# Pairing a minibinder with an exposed edge of a DUF1007 protein

Exposed backbone needs hydrogen-bond partners, while the greasy side chains beside it need a close-fitting cover. This site on a DUF1007 family protein from a Spirochaetales bacterium posed both problems at once. The starting design, a 65-residue minibinder, met it mainly through a loop and the strand that follows.

Target sequence: MLAFLLLAFVAQVAWAHPHIWISSKAEVVVKHGTVEGFWATWTFDEMFSTVVTAFPHGADGRFSPQTIHAIRTQDFDNLGNYHYFCWVYWNGARLFPTSVSHFETWLVAGGSKAVYRFFVPIHRRIHPGDELTLAMYDDSYYTQILWAKHQPLTGADGAVVRFRPNPGRAYYGGFVIPVEAHLIWEKAP

Starting binder sequence: VTVEVFVKNDTKDPDDWTEKAVTEDGGTYTVDLSDLEKGEDYTFAIKIESDDTLAQYFLVYVTIA

Backbone model:
């Protein structure tokens, strides 16, 4: 009986396995005591990256401005309907990014992996005790987004940063737990 | 890749996670559940970590018949 339940779980996870994998980083921008926003950087798996590498590019993995615009309109702008997979909380209150700016894309790893980079505005003045919570995930689990191991978050001047799984925000039928970056300013920067 | 499994007894100790030993053979990961009590509800957390990213976590809810 118990072995059957483990097999059913494994089968369900395998059947619903995500189709796109992203390693993510965030660079938080703090200026004049204000969280201006953060830069999100997504590095895609090699399989999905073939969608991006099919666009014309140089040997250095760079695209023309016209090609970047085409990639943005074809593959990125629709994510606005899902808040760009960005789950942002200020002192526990959710913010809903409806637009992002400065979309950039290029190839790395010898041209085998695509990168997206974009800026998510927040615009919140920091007071002592304020907390920013960031997570990046697709709650349909079609795209798996995980924090990069190396320097997953930078630029959080004056904050204590902790990464924590949050079972209370489990998604995809309650089976997947987001890992949240918690940034706490004990003093105003 | 590492796989860690944690369990809590939702009936008796709903705030107390304990780690379960995990054995791997041929890409199959196995956990011995013989120490779990019949008639009780359990939550398992499965932590999977590669060299490239921070860990990913899953939940599984089980009742021992």
């Amino acid at each position: 009986m118990l072995a059957f339940l483990l097999l059913a779980f494994v089968a369900q996870v395998a059947w619903a396995h995500p189709h796109i994998w992203i390693s993510s980083k965030a660079e938080v921008v703090v200026k004049h005591g204000t969280v201006e926003g953060f830069w999100a950087t997504w590095t895609f798996d090699e399989m999905f990256s073939t969608v991006v590498t099919a666009f014309p590019h140089g040997a250095d993995g760079r695209f023309s401005p016209q090609t970047i615009h085409a990639i943005r309109t074809q593959d990125f702008d629709n994510l606005g309907n899902y808040h760009y997979f960005c789950w942002v909380y200020w002192n526990g209150a959710r913010l809903f990014p409806t637009s992002v700016s400065h979309f950039e894309t290029w190839l790395v790893a010898g041209g085998s992996k695509a990168v997206y980079r974009f800026f998510v505005p927040i615009h919140r003045r920091i007071h002592p005790g304020d907390e920013l919570t960031l997570a990046m995930y697709d709650d349909s689990y079609y795209t798996q987004i995980l924090w990069a191991k190396h320097q997953p978050l930078t630029g959080a001047d004056g904050a204590v940063v902790r990464f924590r799984p949050n079972p209370g925000r489990a998604y995809y039928g309650g089976f997947v737990i987001p890992v949240e970056a918690h940034l706490i300013w004990e003093k105003a920067p | 890749v590492t796989v860690e499994v944690f369990v809590k007894n939702d009936t008796k100790d709903p705030d107390d996670w304990t780690e379960k030993a995990v054995t791997e053979d041929g890409g199959t990961y196995t956990v011995d559940l013989s120490d779990l009590e019949k008639g009780e509800d359990y939550t398992f957390a499965i932590k999977i970590e590669s060299d490239d990213t921070l860990a990913q976590y899953f939940l599984v809810y089980v009742t021992i018949a």

All structures and binding effects described here came from computation rather than measurement. Each trial placed substitutions in the working design, the best binder up to that point, and was compared with it.

## Trial 1: L33M/D51E/Q56M

In the binder's loops, Leu33 rested on target Leu2 and Asp51 grazed target Lys149. Binder Gln56, in the last strand, hydrogen-bonded to target Tyr141 and Gln144 and lay against Leu146. Replacing all three was predicted to leave binding about the same, so the starting design stayed.

Met56 gave up the hydrogen bonds and packed against target Trp21 and Leu146, while the other two positions kept their contacts. Nonpolar packing may have offset the polar loss.

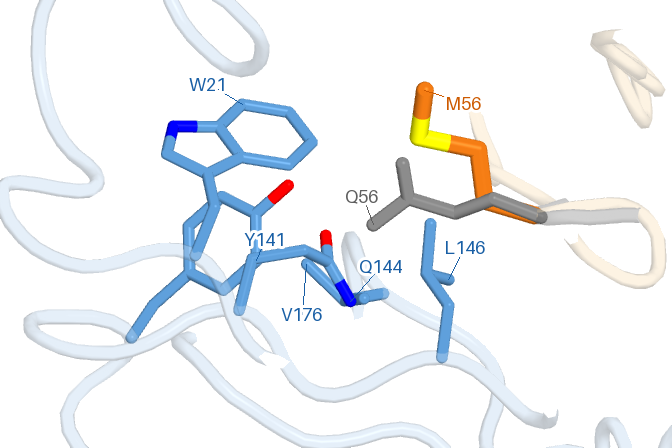
Q56M beside target Trp21, Tyr141, Gln144 and Leu146, with the old side chain gray, the new one orange and target residues blue. Dashes in these pictures mark polar contacts in a single prediction; a bond that most other predictions lack is treated as absent in the text.

## Trial 2: D52F/L54I

Binder loop residues Asp52 and Leu54 paired their backbones with target Lys149 and Trp147, respectively, and Leu54 nestled among Trp147, Lys149 and Phe163. These substitutions were predicted to weaken binding greatly and were dropped.

Both backbone bonds survived, but Ile54 exchanged target Lys149 for Val179. Isoleucine branches nearer the backbone and may have fitted poorly, although Phe52 could also have contributed.

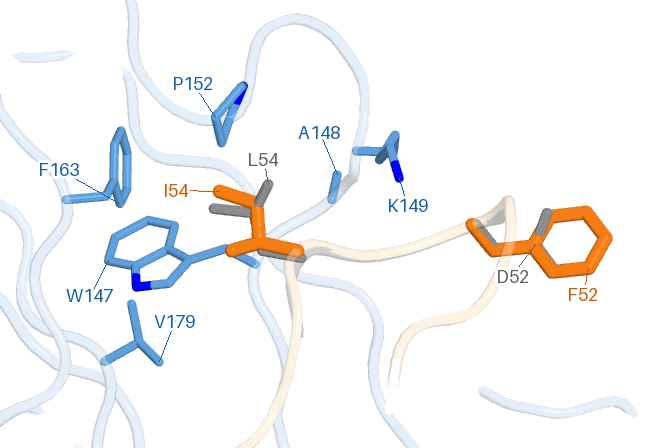
D52F/L54I with target Trp147, Lys149, Phe163 and Val179.

## Trial 3: Q56I/V62M

Binder Gln56 had hydrogen bonds to target Tyr141 and Gln144, and Val62, further along the strand, just reached target Leu5. Predicted binding hardly changed, and the pair was not kept.

The binder shifted, setting Ile56 against target Tyr141, Gln144, Leu146 and Val176, and Met62 against target Leu6. Again the glutamine's hydrogen bonds appeared replaceable.

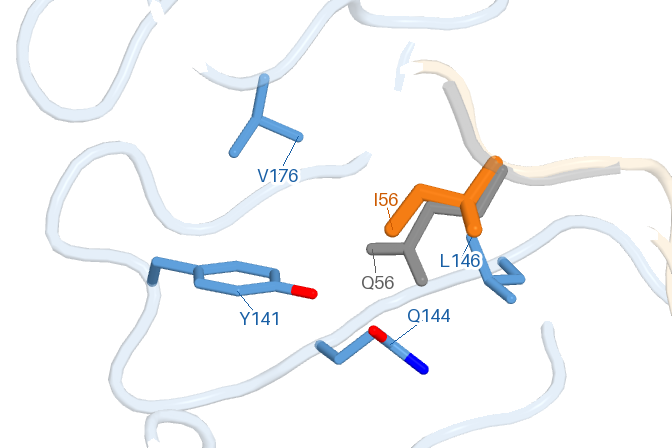
Q56I among target Tyr141, Gln144, Leu146 and Val176.

## Trial 4: Y57M/L59F

In the binder's last strand, Tyr57 covered target Pro165, Ile177 and Val179, and Leu59 also leaned on that isoleucine. The prediction was much weaker binding, and both substitutions were discarded.

Backbone pairing held and Phe59 reached target Pro167, but Met57 lost target Val179. Binder Gln56 also traded its hydrogen bonds for one to the backbone of target Ile177. A flexible methionine probably covered this patch less well than a broad ring.

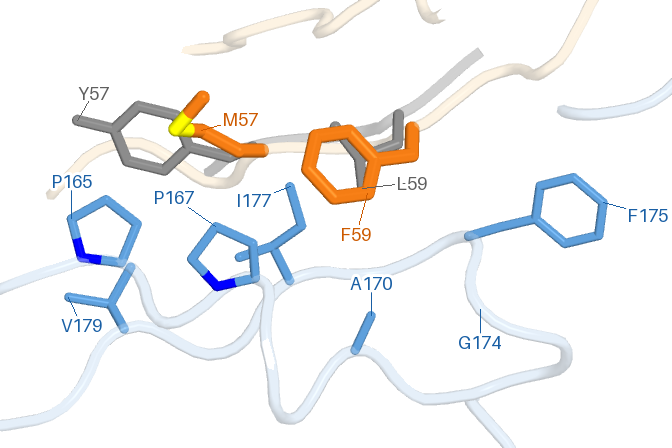
Y57M/L59F near target Pro165, Pro167, Phe175, Ile177 and Val179.

## Trial 5: D51F/L54I

Binder Asp51 only brushed target Lys149, whereas Leu54 sat against target Trp147, Lys149 and Phe163. Binding was predicted to weaken sharply, leaving the working design unchanged.

Phe51 stayed peripheral, Ile54 touched target Pro152 instead of Lys149, and binder Ser50 lost its backbone hydrogen bond to that lysine. Two large losses now shared L54I, which implicated it without isolating it.

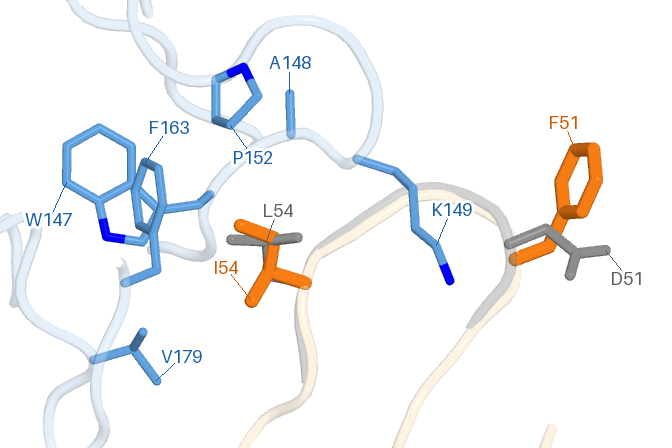
D51F/L54I beside target Trp147, Lys149, Pro152 and Phe163.

## Trial 6: D51P/D52S/Y57Q

Binder Asp51 and Asp52 lay by target Lys149, and Tyr57 spanned target Pro165, Ile177 and Val179. The combination was predicted to weaken binding and was set aside.

Ser52 retained the backbone bond, but Gln57 packed only against target Ile177, and binder Gln56 switched partners as in trial 4. The smaller, polar side chain at 57 likely left hydrophobic surface uncovered.

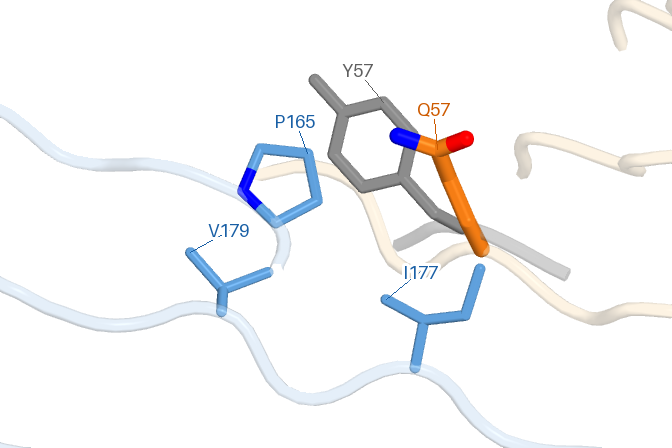
Y57Q facing target Pro165, Ile177 and Val179.

## Trial 7: L33F/D51E

Binder Leu33 contacted target Leu2, and Asp51 skimmed target Lys149. These substitutions made little difference to predicted binding and were not adopted.

Phe33 settled on target Leu5 instead, while Glu51 formed no salt bridge despite its extra length. Both positions seemed to lie at the tolerant margin of the interface.

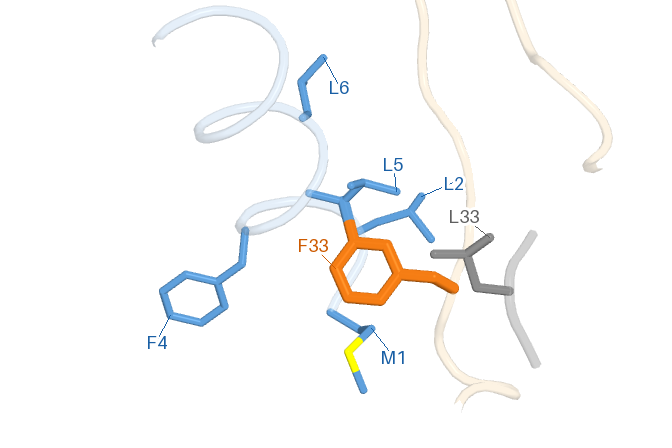
L33F near target Leu2, Phe4, Leu5 and Leu6.

## Trial 8: A55V/Y61Q

Ala55 in the binder's loop scarcely met target Val179, and Tyr61 in its last strand was just as lightly engaged with target Gly174. A large weakening of binding was predicted, and the pair was rejected.

No reliable binding arrangement emerged, and the sparse original contacts did not explain the loss.

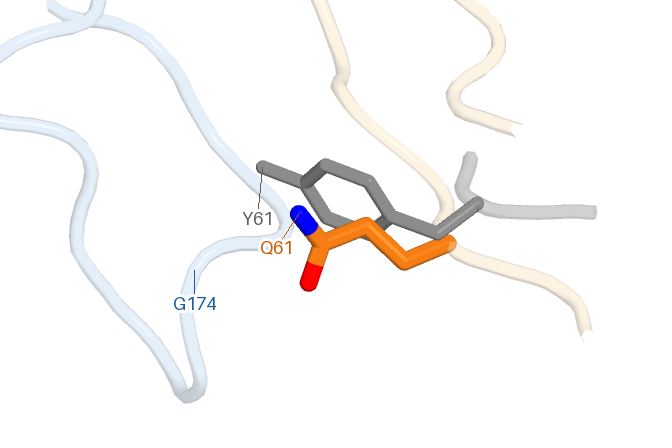
Y61Q next to target Gly174.

## Trial 9: L33Y/E49K

Binder Leu33 lay on target Leu2, while Glu49, in the fourth strand, formed a salt bridge with target Lys149. Binding was predicted to hold roughly steady, so the working design stood.

Tyr33 added a hydrogen bond to the backbone of target Leu2, and Lys49 had no lasting contact. Either the salt bridge was worth little, as is common for exposed ones, or the new bond compensated.

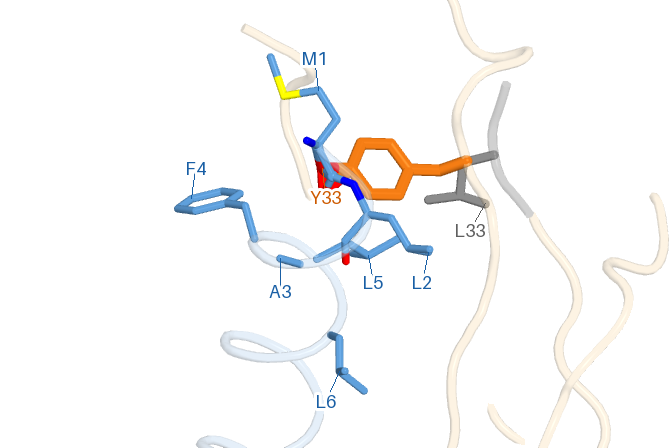
L33Y alongside target Leu2, Ala3, Leu5 and Leu6.

## Trial 10: L33I/V60M/I64K

Binder Leu33 touched target Leu2. In the last strand, Val60 met target Phe9 and Ile64 had no consistent partner. With all three replaced, predicted binding was essentially unchanged, and none was retained.

Ile33 drew away from target Leu2, Met60 stayed on target Phe9, and Lys64 remained unengaged. The main contacts were presumably undisturbed.

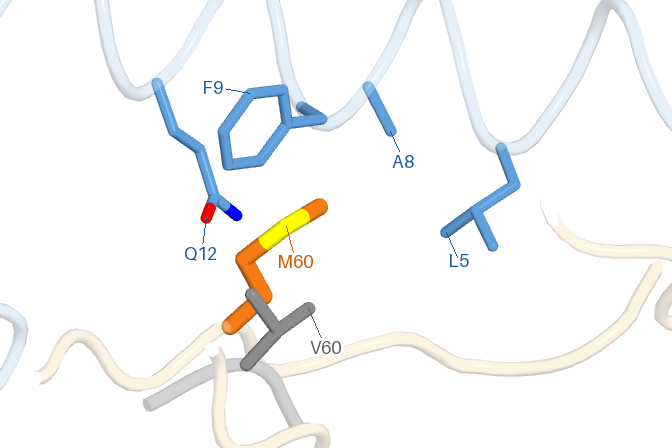
V60M with target Leu5, Ala8, Phe9 and Gln12.

## Trial 11: E49Q/L54F/Q56I

This trial altered the binder's Glu49 (paired with target Lys149), Leu54 (against target Trp147 and Phe163) and Gln56 (bonded to target Tyr141 and Gln144). It was predicted to weaken binding severely and went no further.

The binder could not be placed with confidence. Since changes at 49 and 56 had been tolerated before, the bulky Phe54 was the likeliest cause.

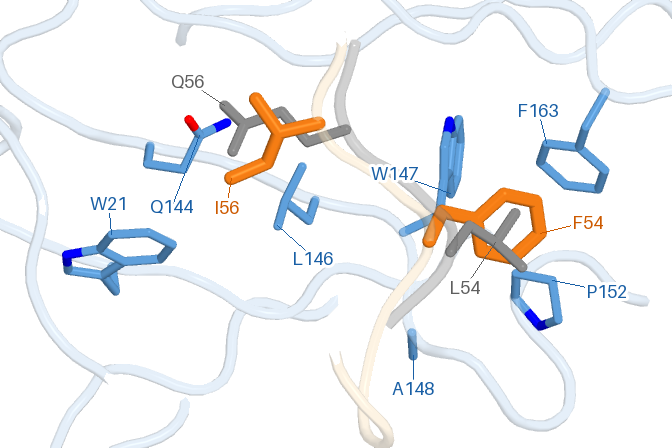
L54F/Q56I among target Gln144, Leu146, Trp147 and Phe163.

## Trial 12: D52R/L54K/L59N

Binder Asp52, Leu54 and Leu59 made backbone hydrogen bonds with target Lys149, Trp147 and Phe175, respectively. Weaker binding was predicted, and the set was not carried forward.

All three bonds persisted. Lys54 lay along target Trp147, Pro152 and Phe163, Asn59 bonded to the backbone of target Gly174, and binder Thr53 lost target Trp147. Lysine's flexible chain may have partly imitated leucine while bringing an unwelcome charge.

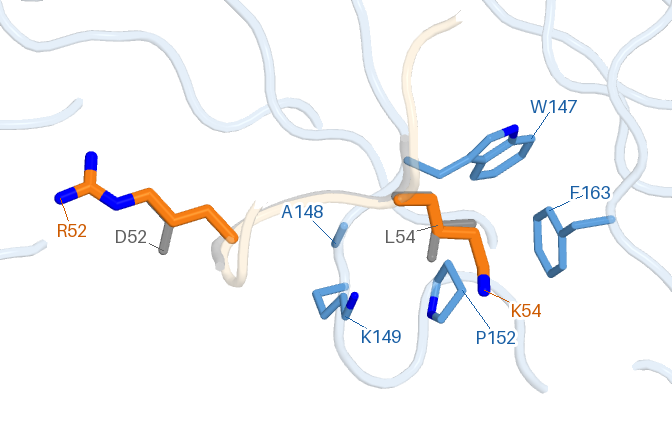
D52R/L54K by target Trp147, Lys149, Pro152 and Phe163.

## Trial 13: D51Y/L54W

Binder Asp51 was at the fringe of target Lys149, and Leu54 was tucked against target Trp147, Lys149 and Phe163. Making both aromatic was predicted to weaken binding greatly, so neither was kept.

The resulting complex was too uncertain to assign contacts. Like phenylalanine, tryptophan was probably too large for position 54.

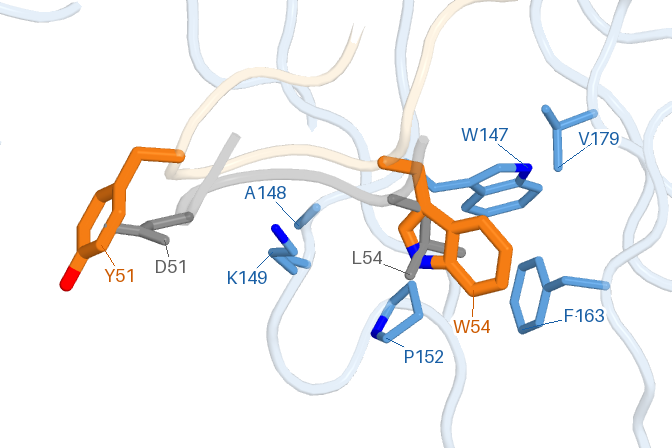
D51Y/L54W near target Trp147, Lys149 and Phe163.

## Trial 14: I46Y/Y57R

Ile46, in the binder's fourth strand, rested on Phe9 of a target helix, and binder Tyr57 covered target Pro165, Ile177 and Val179. Predicted binding fell steeply, and the substitutions were discarded.

No dependable placement was found. A charged arginine would suit that nonpolar patch poorly, though crowding by Tyr46 was also possible.

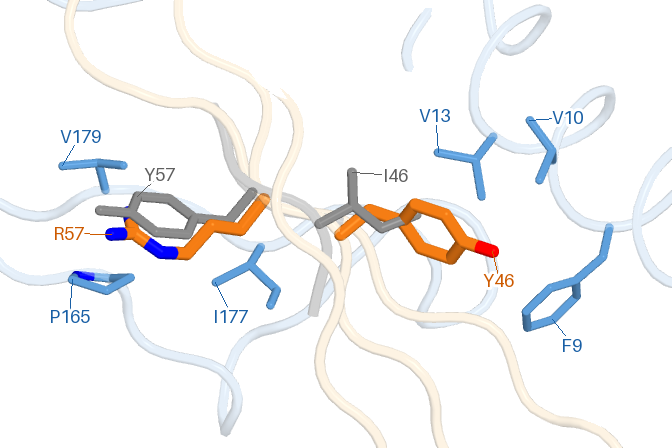
I46Y/Y57R with target Phe9, Pro165, Ile177 and Val179.

## Trial 15: D51W/Y57T

Binder Asp51 made glancing contact with target Lys149, while Tyr57 lay across target Pro165, Ile177 and Val179. This pair was predicted to weaken binding and was dropped.

Trp51 gained nothing, and Thr57 reached only target Ile177. The binder shifted, losing contacts from its Thr53, Leu54 and Gln56, which suggested that the tyrosine ring had helped seat the whole segment.

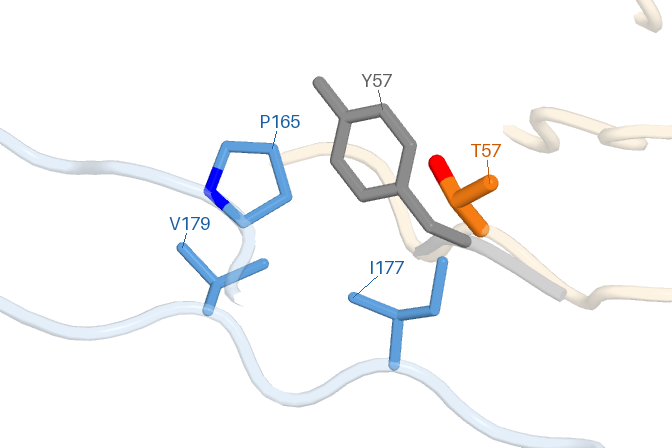
Y57T opposite target Pro165, Ile177 and Val179.

## Trial 16: T53H/F58Y/L59N

Thr53 in the binder's loop touched target Leu146 and Trp147. In the following strand, Phe58 met target Tyr141 and Val176, and Leu59 met target Ile177. Together the substitutions were predicted to strengthen binding, and they entered the working design.

Each added a hydrogen bond while retaining some packing: His53 to target Ser23, Tyr58 to target Gln144, and Asn59 to the backbone of target Gly174. Binder Leu54 gained target Pro152, while binder Gln56 lost its hydrogen bonds. Combining packing with polar bonding plausibly helped, but no single substitution could be credited.

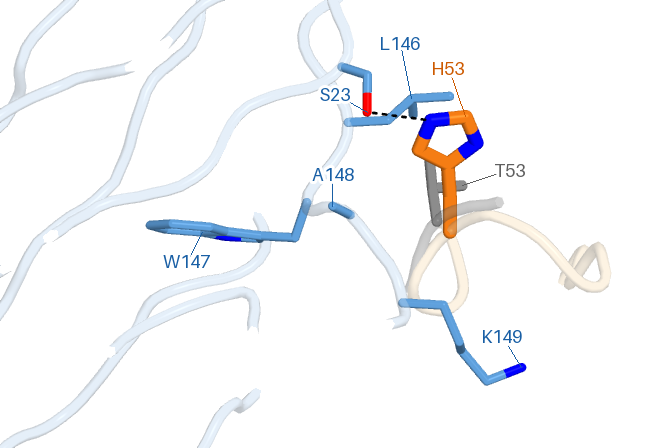
T53H beside target Ser23, Leu146 and Trp147.

## Trial 17: D51E/L54W/Y57I

In the new working design, Asp51 brushed target Lys149, Leu54 fitted among target Trp147, Lys149, Pro152 and Phe163, and Tyr57 still covered target Pro165, Ile177 and Val179. Replacing them was predicted to weaken binding drastically, so that design stayed.

There was no trustworthy complex to inspect. Disturbing both hydrophobic anchors, 54 and 57, was the probable cause.

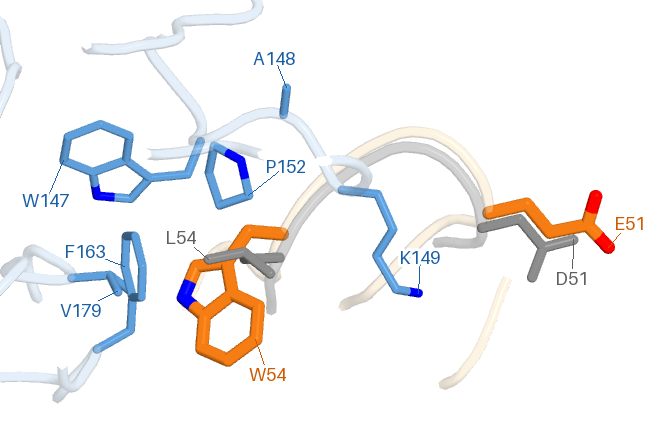
D51E/L54W among target Trp147, Lys149, Pro152 and Phe163.

## Trial 18: L33T/E49K

Binder Leu33 now only grazed target Leu2, and Glu49 still held its salt bridge to target Lys149. Binding was predicted to strengthen, and both substitutions were carried forward.

Thr33 remained marginal and Lys49 had no stable target partner. Elsewhere, binder Tyr58 gained a hydrogen bond to target Tyr141, and binder Asn59 lost its bond to target Gly174. The contacts at the substituted positions did not explain the gain, and E49K had brought none alongside L33Y in trial 9.

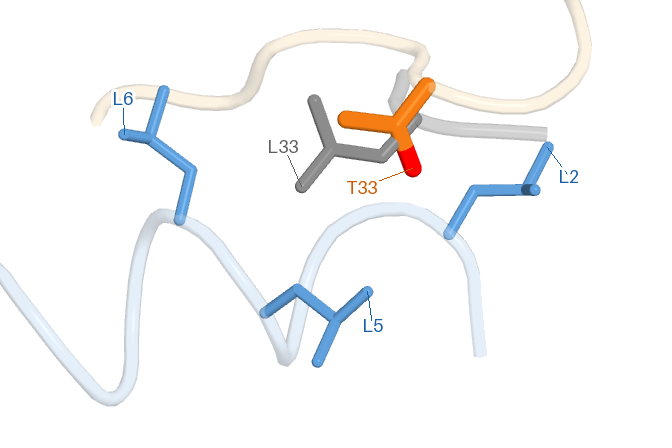
L33T near target Leu2, Leu5 and Leu6.

## The final design and the target's preferences

The best design overall came from trial 18. It carried L33T/E49K/T53H/F58Y/L59N and was predicted to bind far more strongly than the start, through a confidently modelled interface.

Final binder sequence: VTVEVFVKNDTKDPDDWTEKAVTEDGGTYTVDTSDLEKGEDYTFAIKIKSDDHLAQYYNVYVTIA

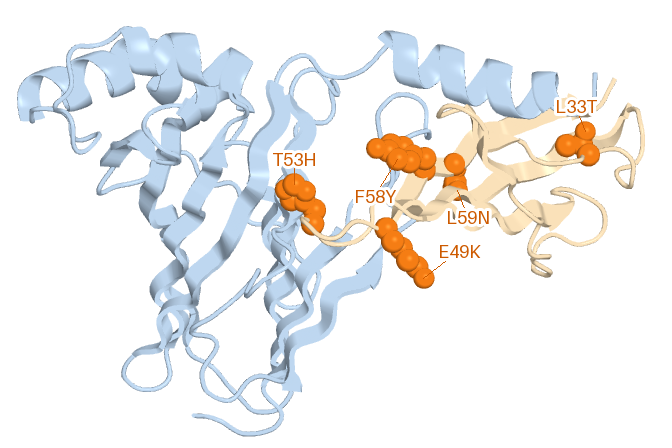
The whole final complex, with the target pale blue, the binder pale orange and side chains that differ from the start as orange spheres.

The predictions favored backbone pairing from binder positions 52, 54, 57 and 59 to target Lys149, Trp147, Ile177 and Phe175, respectively, supported by two anchors. One was leucine at 54, against target Trp147, Pro152 and Phe163. The other was tyrosine at 57, across target Pro165, Ile177 and Val179.

Around these, they favored a group of side chains that both pack and offer polar groups: histidine at 53 by target Ser23, tyrosine at 58 by target Tyr141 and Gln144, and asparagine at 59 on target Ile177. Binder positions 33 and 56 accepted varied side chains, and the salt bridge from 49 was dispensable.

The predictions argued against aromatic, beta-branched or charged residues at 54, against giving up the ring at 57, and against A55V/Y61Q. Although neither anchor was ever changed alone, every trial that replaced one was predicted to weaken binding.